# Mutations in a nanobody designed against a Sphingomonadaceae DUF2285 domain-containing protein

Target sequence: MRTKLLHQAPTGSVVSYDRSHLSLYAALLDAEKAGLDWTDAARTLMGINPAAVGAEECWTSHLERARWIVRDGLGNAILAFGQRE

Starting nanobody, numbered sequentially like the target: QVQLQESGGGLVEAGGSLRLSCLGSGLTSDYIIEGWFRQAPGKEREFVASIIVRTGSTNYADSVKGRFTISRDNAKNTVYLQMSSLKPEDTAVYYCAGTRLRSAGVWGQGTQVTVSS

Predicted structure:
Amino acid sequence: MRTKLLHQAPTGSVVSYDRSHLSLYAALLDAEKAGLDWTDAARTLMGINPAAVGAEECWTSHLERARWIVRDGLGNAILAFGQRE
Amino acid sequence: QVQLQESGGGLVEAGGSLRLSCLGSGLTSDYIIEGWFRQAPGKEREFVASIIVRTGSTNYADSVKGRFTISRDNAKNTVYLQMSSLKPEDTAVYYCAGTRLRSAGVWGQGTQVTVSS
């Protein structure tokens, strides 16, 4: 099932959007490590037109979220996703 | 059925080294990100290191950078934390944990590391 891509990634505590996009976050970090140009990565990984208004902001916000998720945010993500009532 | 099992904890002198292992068991190896956390008595659990399973890309807390190394053996479904230049402030229960593609995240039960001066 396709998940909706927000124009800007969430900020603050981990939310359900982050769980739905963990694979995207990992792929963005892989692209960054590989030195891929953001326009190629945005097109292939996010399915957005890099020439569209707001595309670079969409890319940047998701990459920043991904960076947080694998460091300071990882504990929050694991705890939030692992907890059920 | 899905579990993470830590091992390798113990008592070590300051300046020493220790390697922790975290064996993933259960039905699937669909972890996206795995990591190590630690919790000292009276403190909140804190991030130590993480690894992106697919590529091996690593991330570290500033307090351990240069001293700890996270790695993963995908064939054995095992993640490691090599700790060196250990300090008393590294004393904590160390937990491994992972996010998964289609399921809730998983935490291990923890292994005690005690660094004596």

Every structure and binding outcome below was computed, and none was measured.

## Trial 1: R54I/G105V

For the R54I/G105V variant, the predicted strength of binding shrank sharply relative to the parent, the best design at the time. Binder R54 in CDR2 had grazed target D30, and G105 in CDR3 had lain lightly against target I78, F81 and G82. The variant could not be placed reliably, so neither the lost charge nor the added bulk could be singled out.

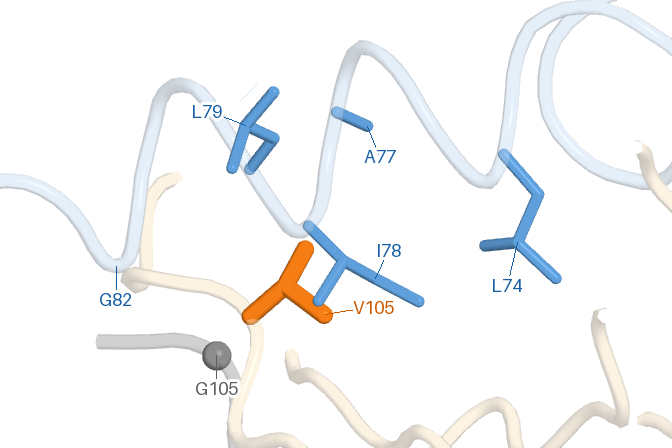
G105V laid onto the parent's pose near target L74, A77, I78, L79 and G82, with old side chains gray, new ones orange and target residues blue. Dashes in these pictures mark polar contacts in a single prediction; the discussion ignores those that don't recur across predictions.

## Trial 2: I32V/T55S

I32V/T55S was predicted to bind more tightly and became the parent. In CDR1, valine packed on target L22 as isoleucine had. In CDR2, serine kept the hydrogen bond to target D30 but gave up threonine's packing against it. The hydroxyl thus appeared sufficient beside this carboxylate, although the contacts did not explain the gain.

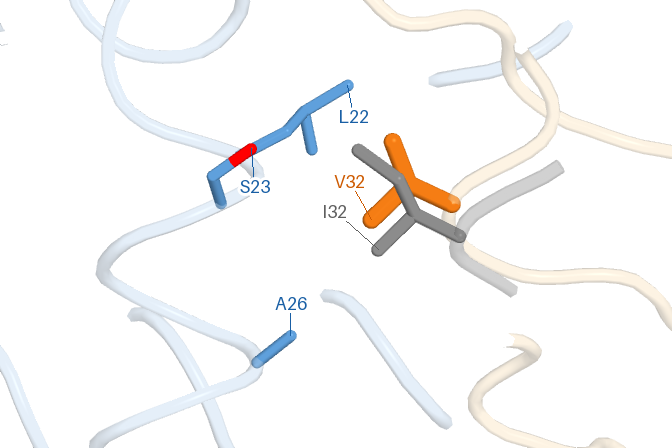
I32V with target L22, S23 and A26.

## Trial 3: G35F/R54M

The G35F/R54M variant lost much of its predicted affinity and had no dependable pose. Binder R54 had made no persistent target contact, while G35 in CDR1 had just reached target L74. An aromatic ring in place of glycine may have crowded this hydrophobic contact, but it was not tested alone.

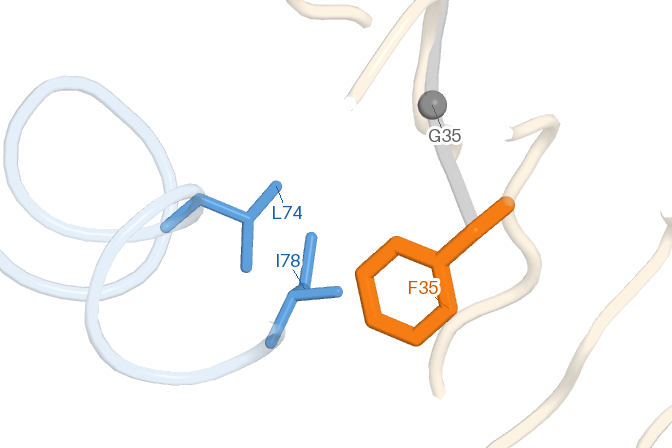
G35F with target L74 and I78.

## Trial 4: R100L/G105E

With R100L/G105E, the computed strength of binding fell steeply, and no convincing complex emerged. Both CDR3 residues had made only marginal contact, R100 with target L22 and G105 with target I78, F81 and G82. Glutamate would bring bulk and charge to a largely nonpolar patch, a possible cause of the loss.

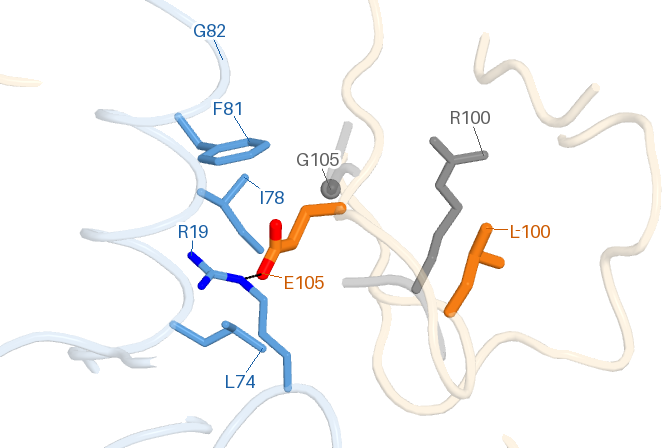
R100L/G105E with target R19, L74, I78, F81 and G82.

## Trial 5: S50D/G105A

S50D/G105A was predicted to bind far more loosely than the parent, with an uncertain pose. Binder S50 in CDR2 had hydrogen-bonded to the backbone of target V70, and aspartate, normally unable to donate such a bond, may have been a poor substitute. Alanine added only a methyl group at binder position 105, near target I78.

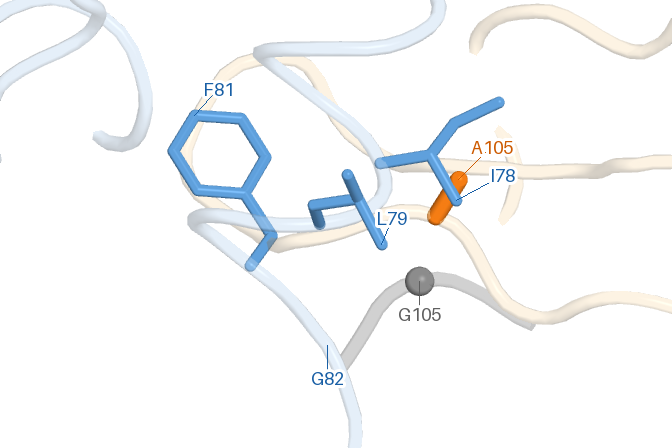
G105A laid onto the parent's pose near target I78, L79, F81 and G82.

## Trial 6: S50G/G105A

The S50G/G105A variant also lost heavily in predicted affinity and could not be positioned with confidence. Glycine removed the hydroxyl that had bonded to target V70 without introducing a charge. Aspartate's charge therefore could not account for both results, leaving the missing hydrogen bond, the shared G105A, or both as candidates.

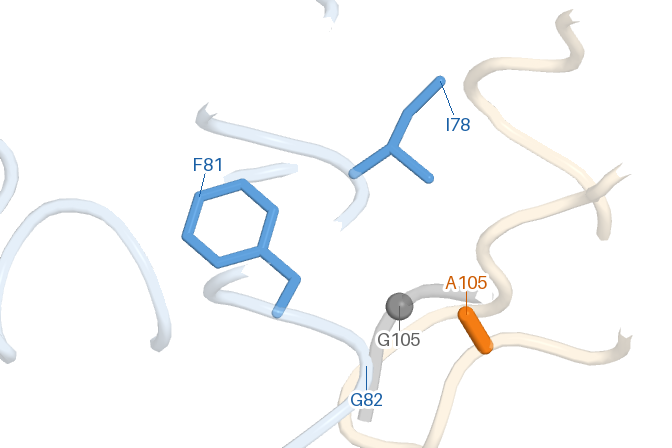
G105A with target I78, F81 and G82.

## Trial 7: V53I/A104T

For V53I/A104T, the modelled strength of binding declined. Binder position 53 in CDR2 made no lasting contact with either side chain. In CDR3, A104 had packed on target G82, and threonine reached target F81 as well. The wider contact did not explain the decline, and the parent was retained.

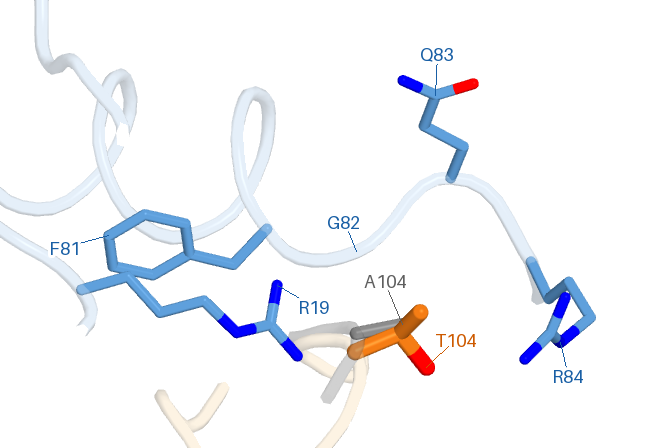
A104T with target R19, F81, G82, Q83 and R84.

## Trial 8: S57N/S103G

S57N/S103G ranked as a tighter binder in the predictions and was carried forward. In CDR2, S57 had hydrogen-bonded to target D30. Asparagine, with its longer reach and amide group, kept that bond, added one to the backbone of target L29 and packed on target K33. In CDR3, S103 had brushed target F81, whereas glycine formed a backbone hydrogen bond to target R19, perhaps through greater conformational freedom. Either mutation could have contributed.

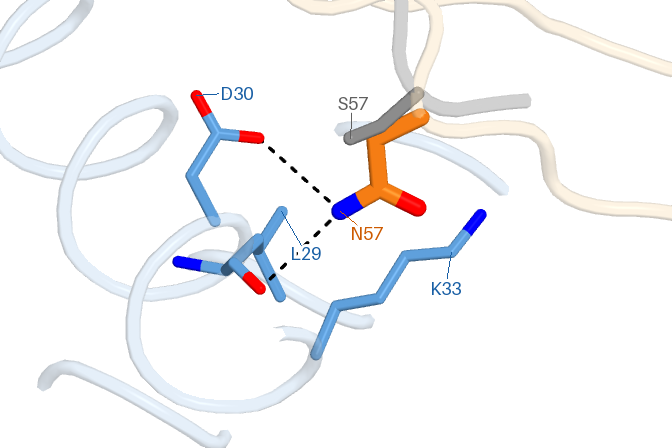
S57N with target L29, D30 and K33.

## Trial 9: I52V/R100Q

The I52V/R100Q variant was predicted to lose affinity. In CDR2, I52 had packed on target A26 and L29, but the shorter valine only skimmed A26 and D30. Binder R100 had formed a salt bridge with target E85 in this parent, whereas neutral glutamine merely grazed target L22. Binder N57 also lost its bond to target D30, so weaker packing and lost polar contacts were both plausible causes.

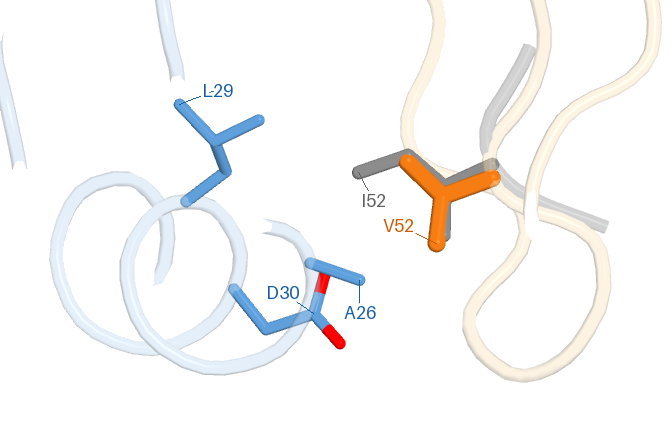
I52V with target A26, L29 and D30.

## Trial 10: S50G/L101V

For S50G/L101V, the expected strength of binding dropped sharply, and the pose was unresolved. Binder L101 in CDR3 had lain at the edge of target R19 and S23. Here G105 was intact, which strengthened the suspicion that the bond from binder S50 to target V70 mattered, although L101V could also have been responsible.

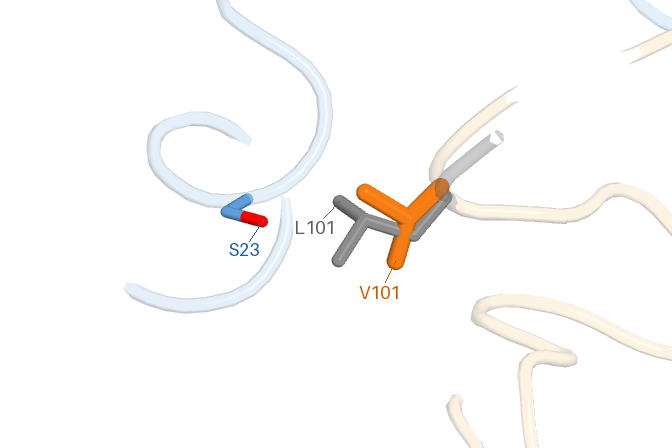
L101V laid onto the parent's pose near target S23.

## Trial 11: A97I/G105N

A97I/G105N was computed to bind much more loosely than the parent and gave no trustworthy pose. Both original CDR3 residues had lightly touched target I78, against which the binder's framework residues F37 and W107 packed. Enlarging them may have overfilled the space around that isoleucine.

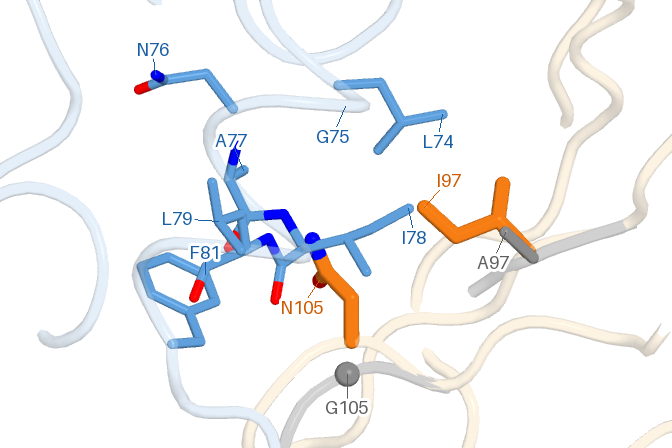
A97I/G105N laid onto the parent's pose near target L74, G75, N76, A77, I78, L79 and F81.

## Trial 12: L101V/G105L

The L101V/G105L variant suffered a large loss of predicted affinity, again without a reliable complex. Valine shortened the side chain near target R19 and S23, while leucine added bulk near target I78, F81 and G82. Nonpolar replacements of binder G105 had fared no better than polar ones, suggesting a constraint on space or backbone shape.

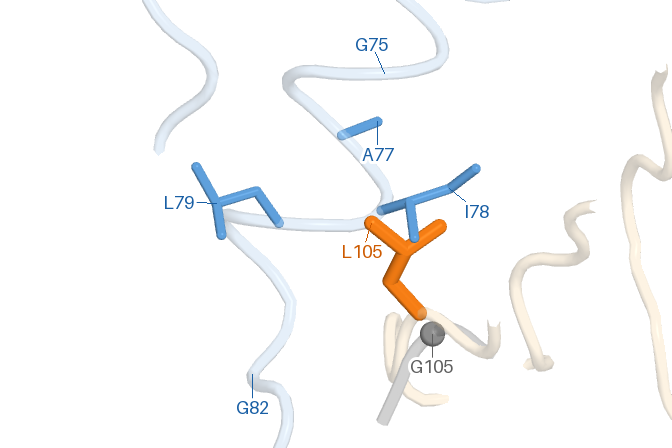
G105L laid onto the parent's pose near target G75, A77, I78, L79 and G82.

## Trial 13: G35F/G105D

With G35F/G105D, the predicted strength of binding shrank greatly. The binder shifted, with F35 packing on target V70 and D105 forming a salt bridge with target R19. Meanwhile, binder I33 lost its packing on target L74, and F37 lost both L74 and I78. The new contacts apparently could not repay the disruption of the hydrophobic center.

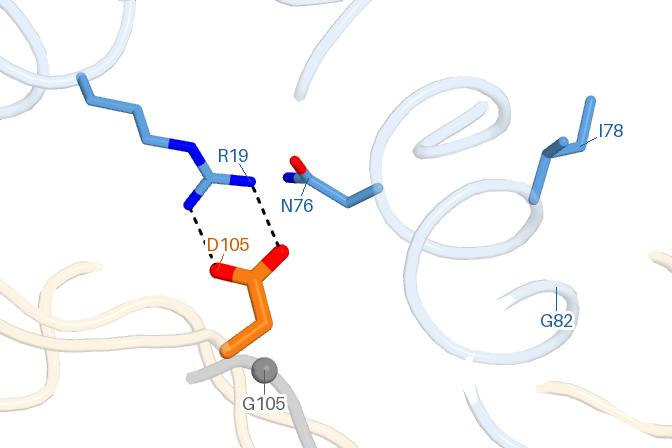
G105D with target R19, N76, I78 and G82.

## Trial 14: E34M/T99I

E34M/T99I was predicted to bind more tightly than the parent and replaced it. In CDR3, T99 had packed on target F81 alone, whereas isoleucine engaged target L22, L74, A77, I78 and F81. Framework F47 gained packing on target L74, and W107 lost its contact with target G75. A larger, nonpolar side chain at position 99 plausibly filled this hydrophobic hollow better. Position 34 in CDR1 made no stable target contact before or after, but an indirect contribution remained possible.

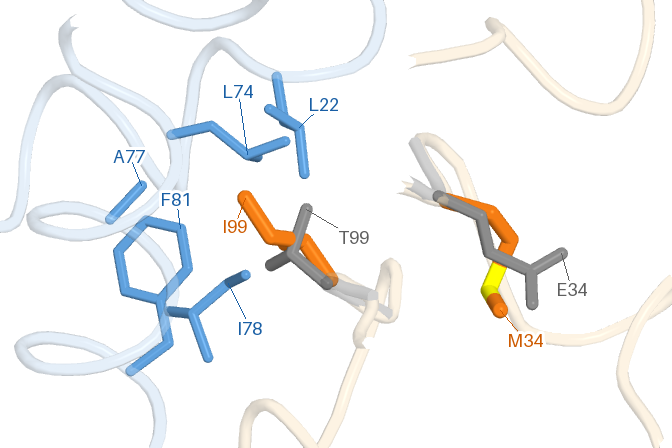
E34M/T99I with target L22, L74, A77, I78 and F81.

## Trial 15: S50I/L101S

The S50I/L101S variant was predicted to lose a great deal of affinity. Isoleucine packed on target V70 but could not hydrogen-bond to its backbone, and serine lost leucine's faint contact with target R19 and S23. Binder I33 and I99 lost packing on target L74 and A77, respectively, and N57 lost its bond to target L29. Every replacement of S50 had removed the hydroxyl and accompanied a large loss, though always with a second mutation.

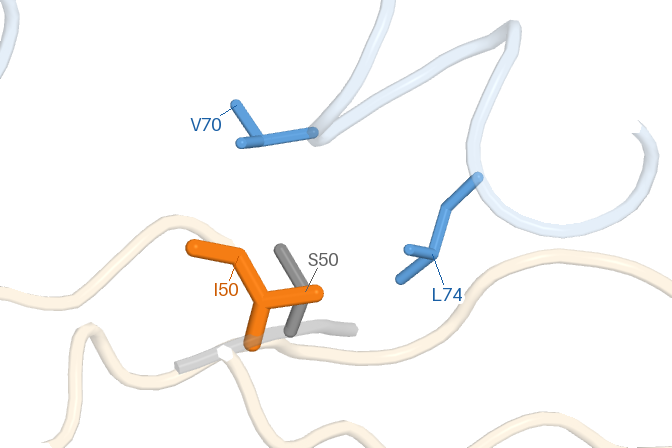
S50I with target V70 and L74.

## Trial 16: R100L/R102T

For R100L/R102T, the modelled strength of binding persisted, and the parent was kept. Binder R100, which now only brushed target R19 and L22, gave way to a leucine without regular contact. Threonine at CDR3 position 102 grazed target R19 as arginine had. Binder W107 regained target G75, while I99 lost target L74. Both arginines appeared dispensable here, which pointed toward G105E in trial 4, albeit in a different parent.

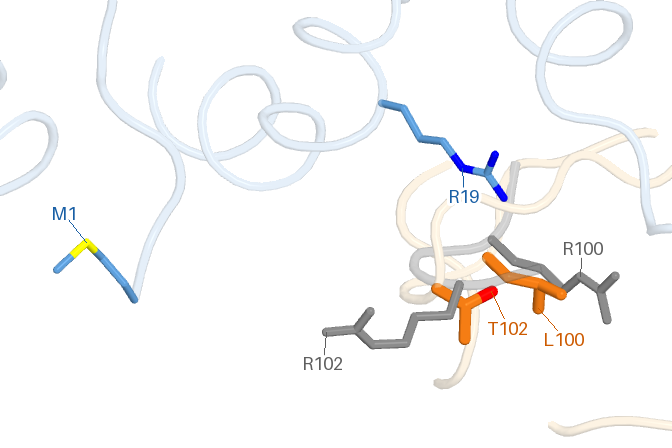
R100L/R102T with target M1 and R19.

## Trial 17: R100L/A104V

R100L/A104V was essentially indistinguishable from the parent in predicted binding and was not adopted. Binder L100 again made no sustained contact, and I99 again lost target L74. Valine at position 104 packed on target Q83 instead of G82, suggesting that this edge of the interface could accommodate a branched side chain.

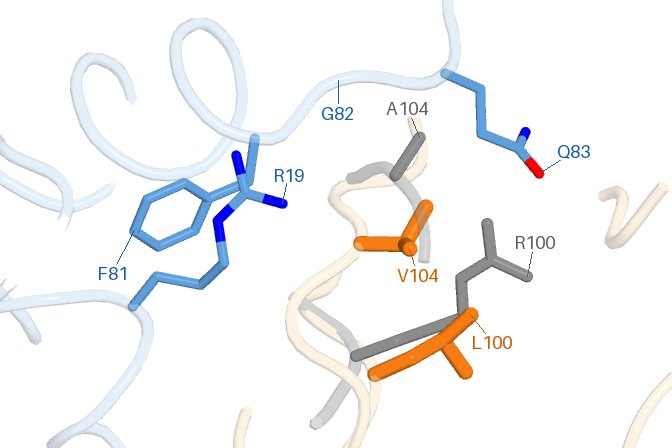
R100L/A104V with target R19, F81, G82 and Q83.

## The resulting design

The best design came from trial 14 and carried I32V/E34M/T55S/S57N/T99I/S103G. It was predicted to bind far better than the starting nanobody, with a confidently modelled interface.

Final sequence: QVQLQESGGGLVEAGGSLRLSCLGSGLTSDYVIMGWFRQAPGKEREFVASIIVRSGNTNYADSVKGRFTISRDNAKNTVYLQMSSLKPEDTAVYYCAGIRLRGAGVWGQGTQVTVSS

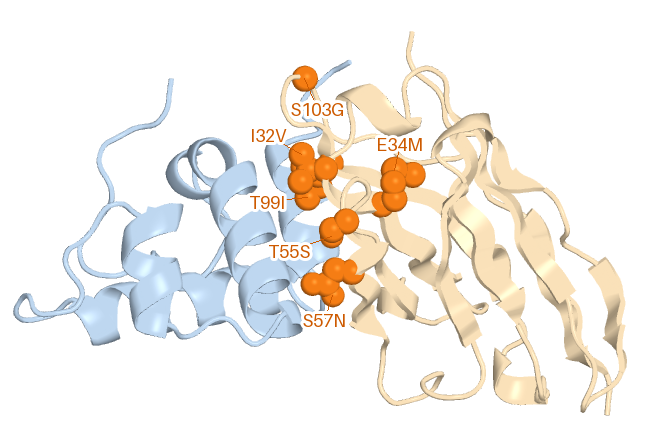
The final complex, with the target pale blue, the binder pale orange and side chains that differ from the start as orange spheres.

## What the predictions favored

The predictions favored nonpolar cover for the target's helical surface. Binder I33, F37, F47, I99 and W107 together covered target V70, L74, G75 and I78, with I99 extending to L22, A77 and F81. Binder V32 also met target L22, and isoleucine appeared preferable to valine at position 52, against target A26 and L29.

Around this center, the favored contacts were polar. Binder S50 offered a small hydroxyl to the backbone of target V70, S55 and N57 bonded to target D30, and N57 also bonded to the backbone of target L29. Target R71 was held by the backbone of binder Y60, a salt bridge from D62 and packing from F47 and N59, while the backbone of binder G103 engaged target R19.

The changes to avoid were replacing binder S50 or G105 and, less certainly, enlarging G35 or A97 or shortening L101. Because mutations always came in pairs, these assignments remained inferences. Binder positions 100, 102 and 104 tolerated some substitution. Overall, the predictions favored filling the hydrophobic hollow from position 99 while preserving the hydrogen bonds and keeping the other CDR residues near target L74 and I78 from growing.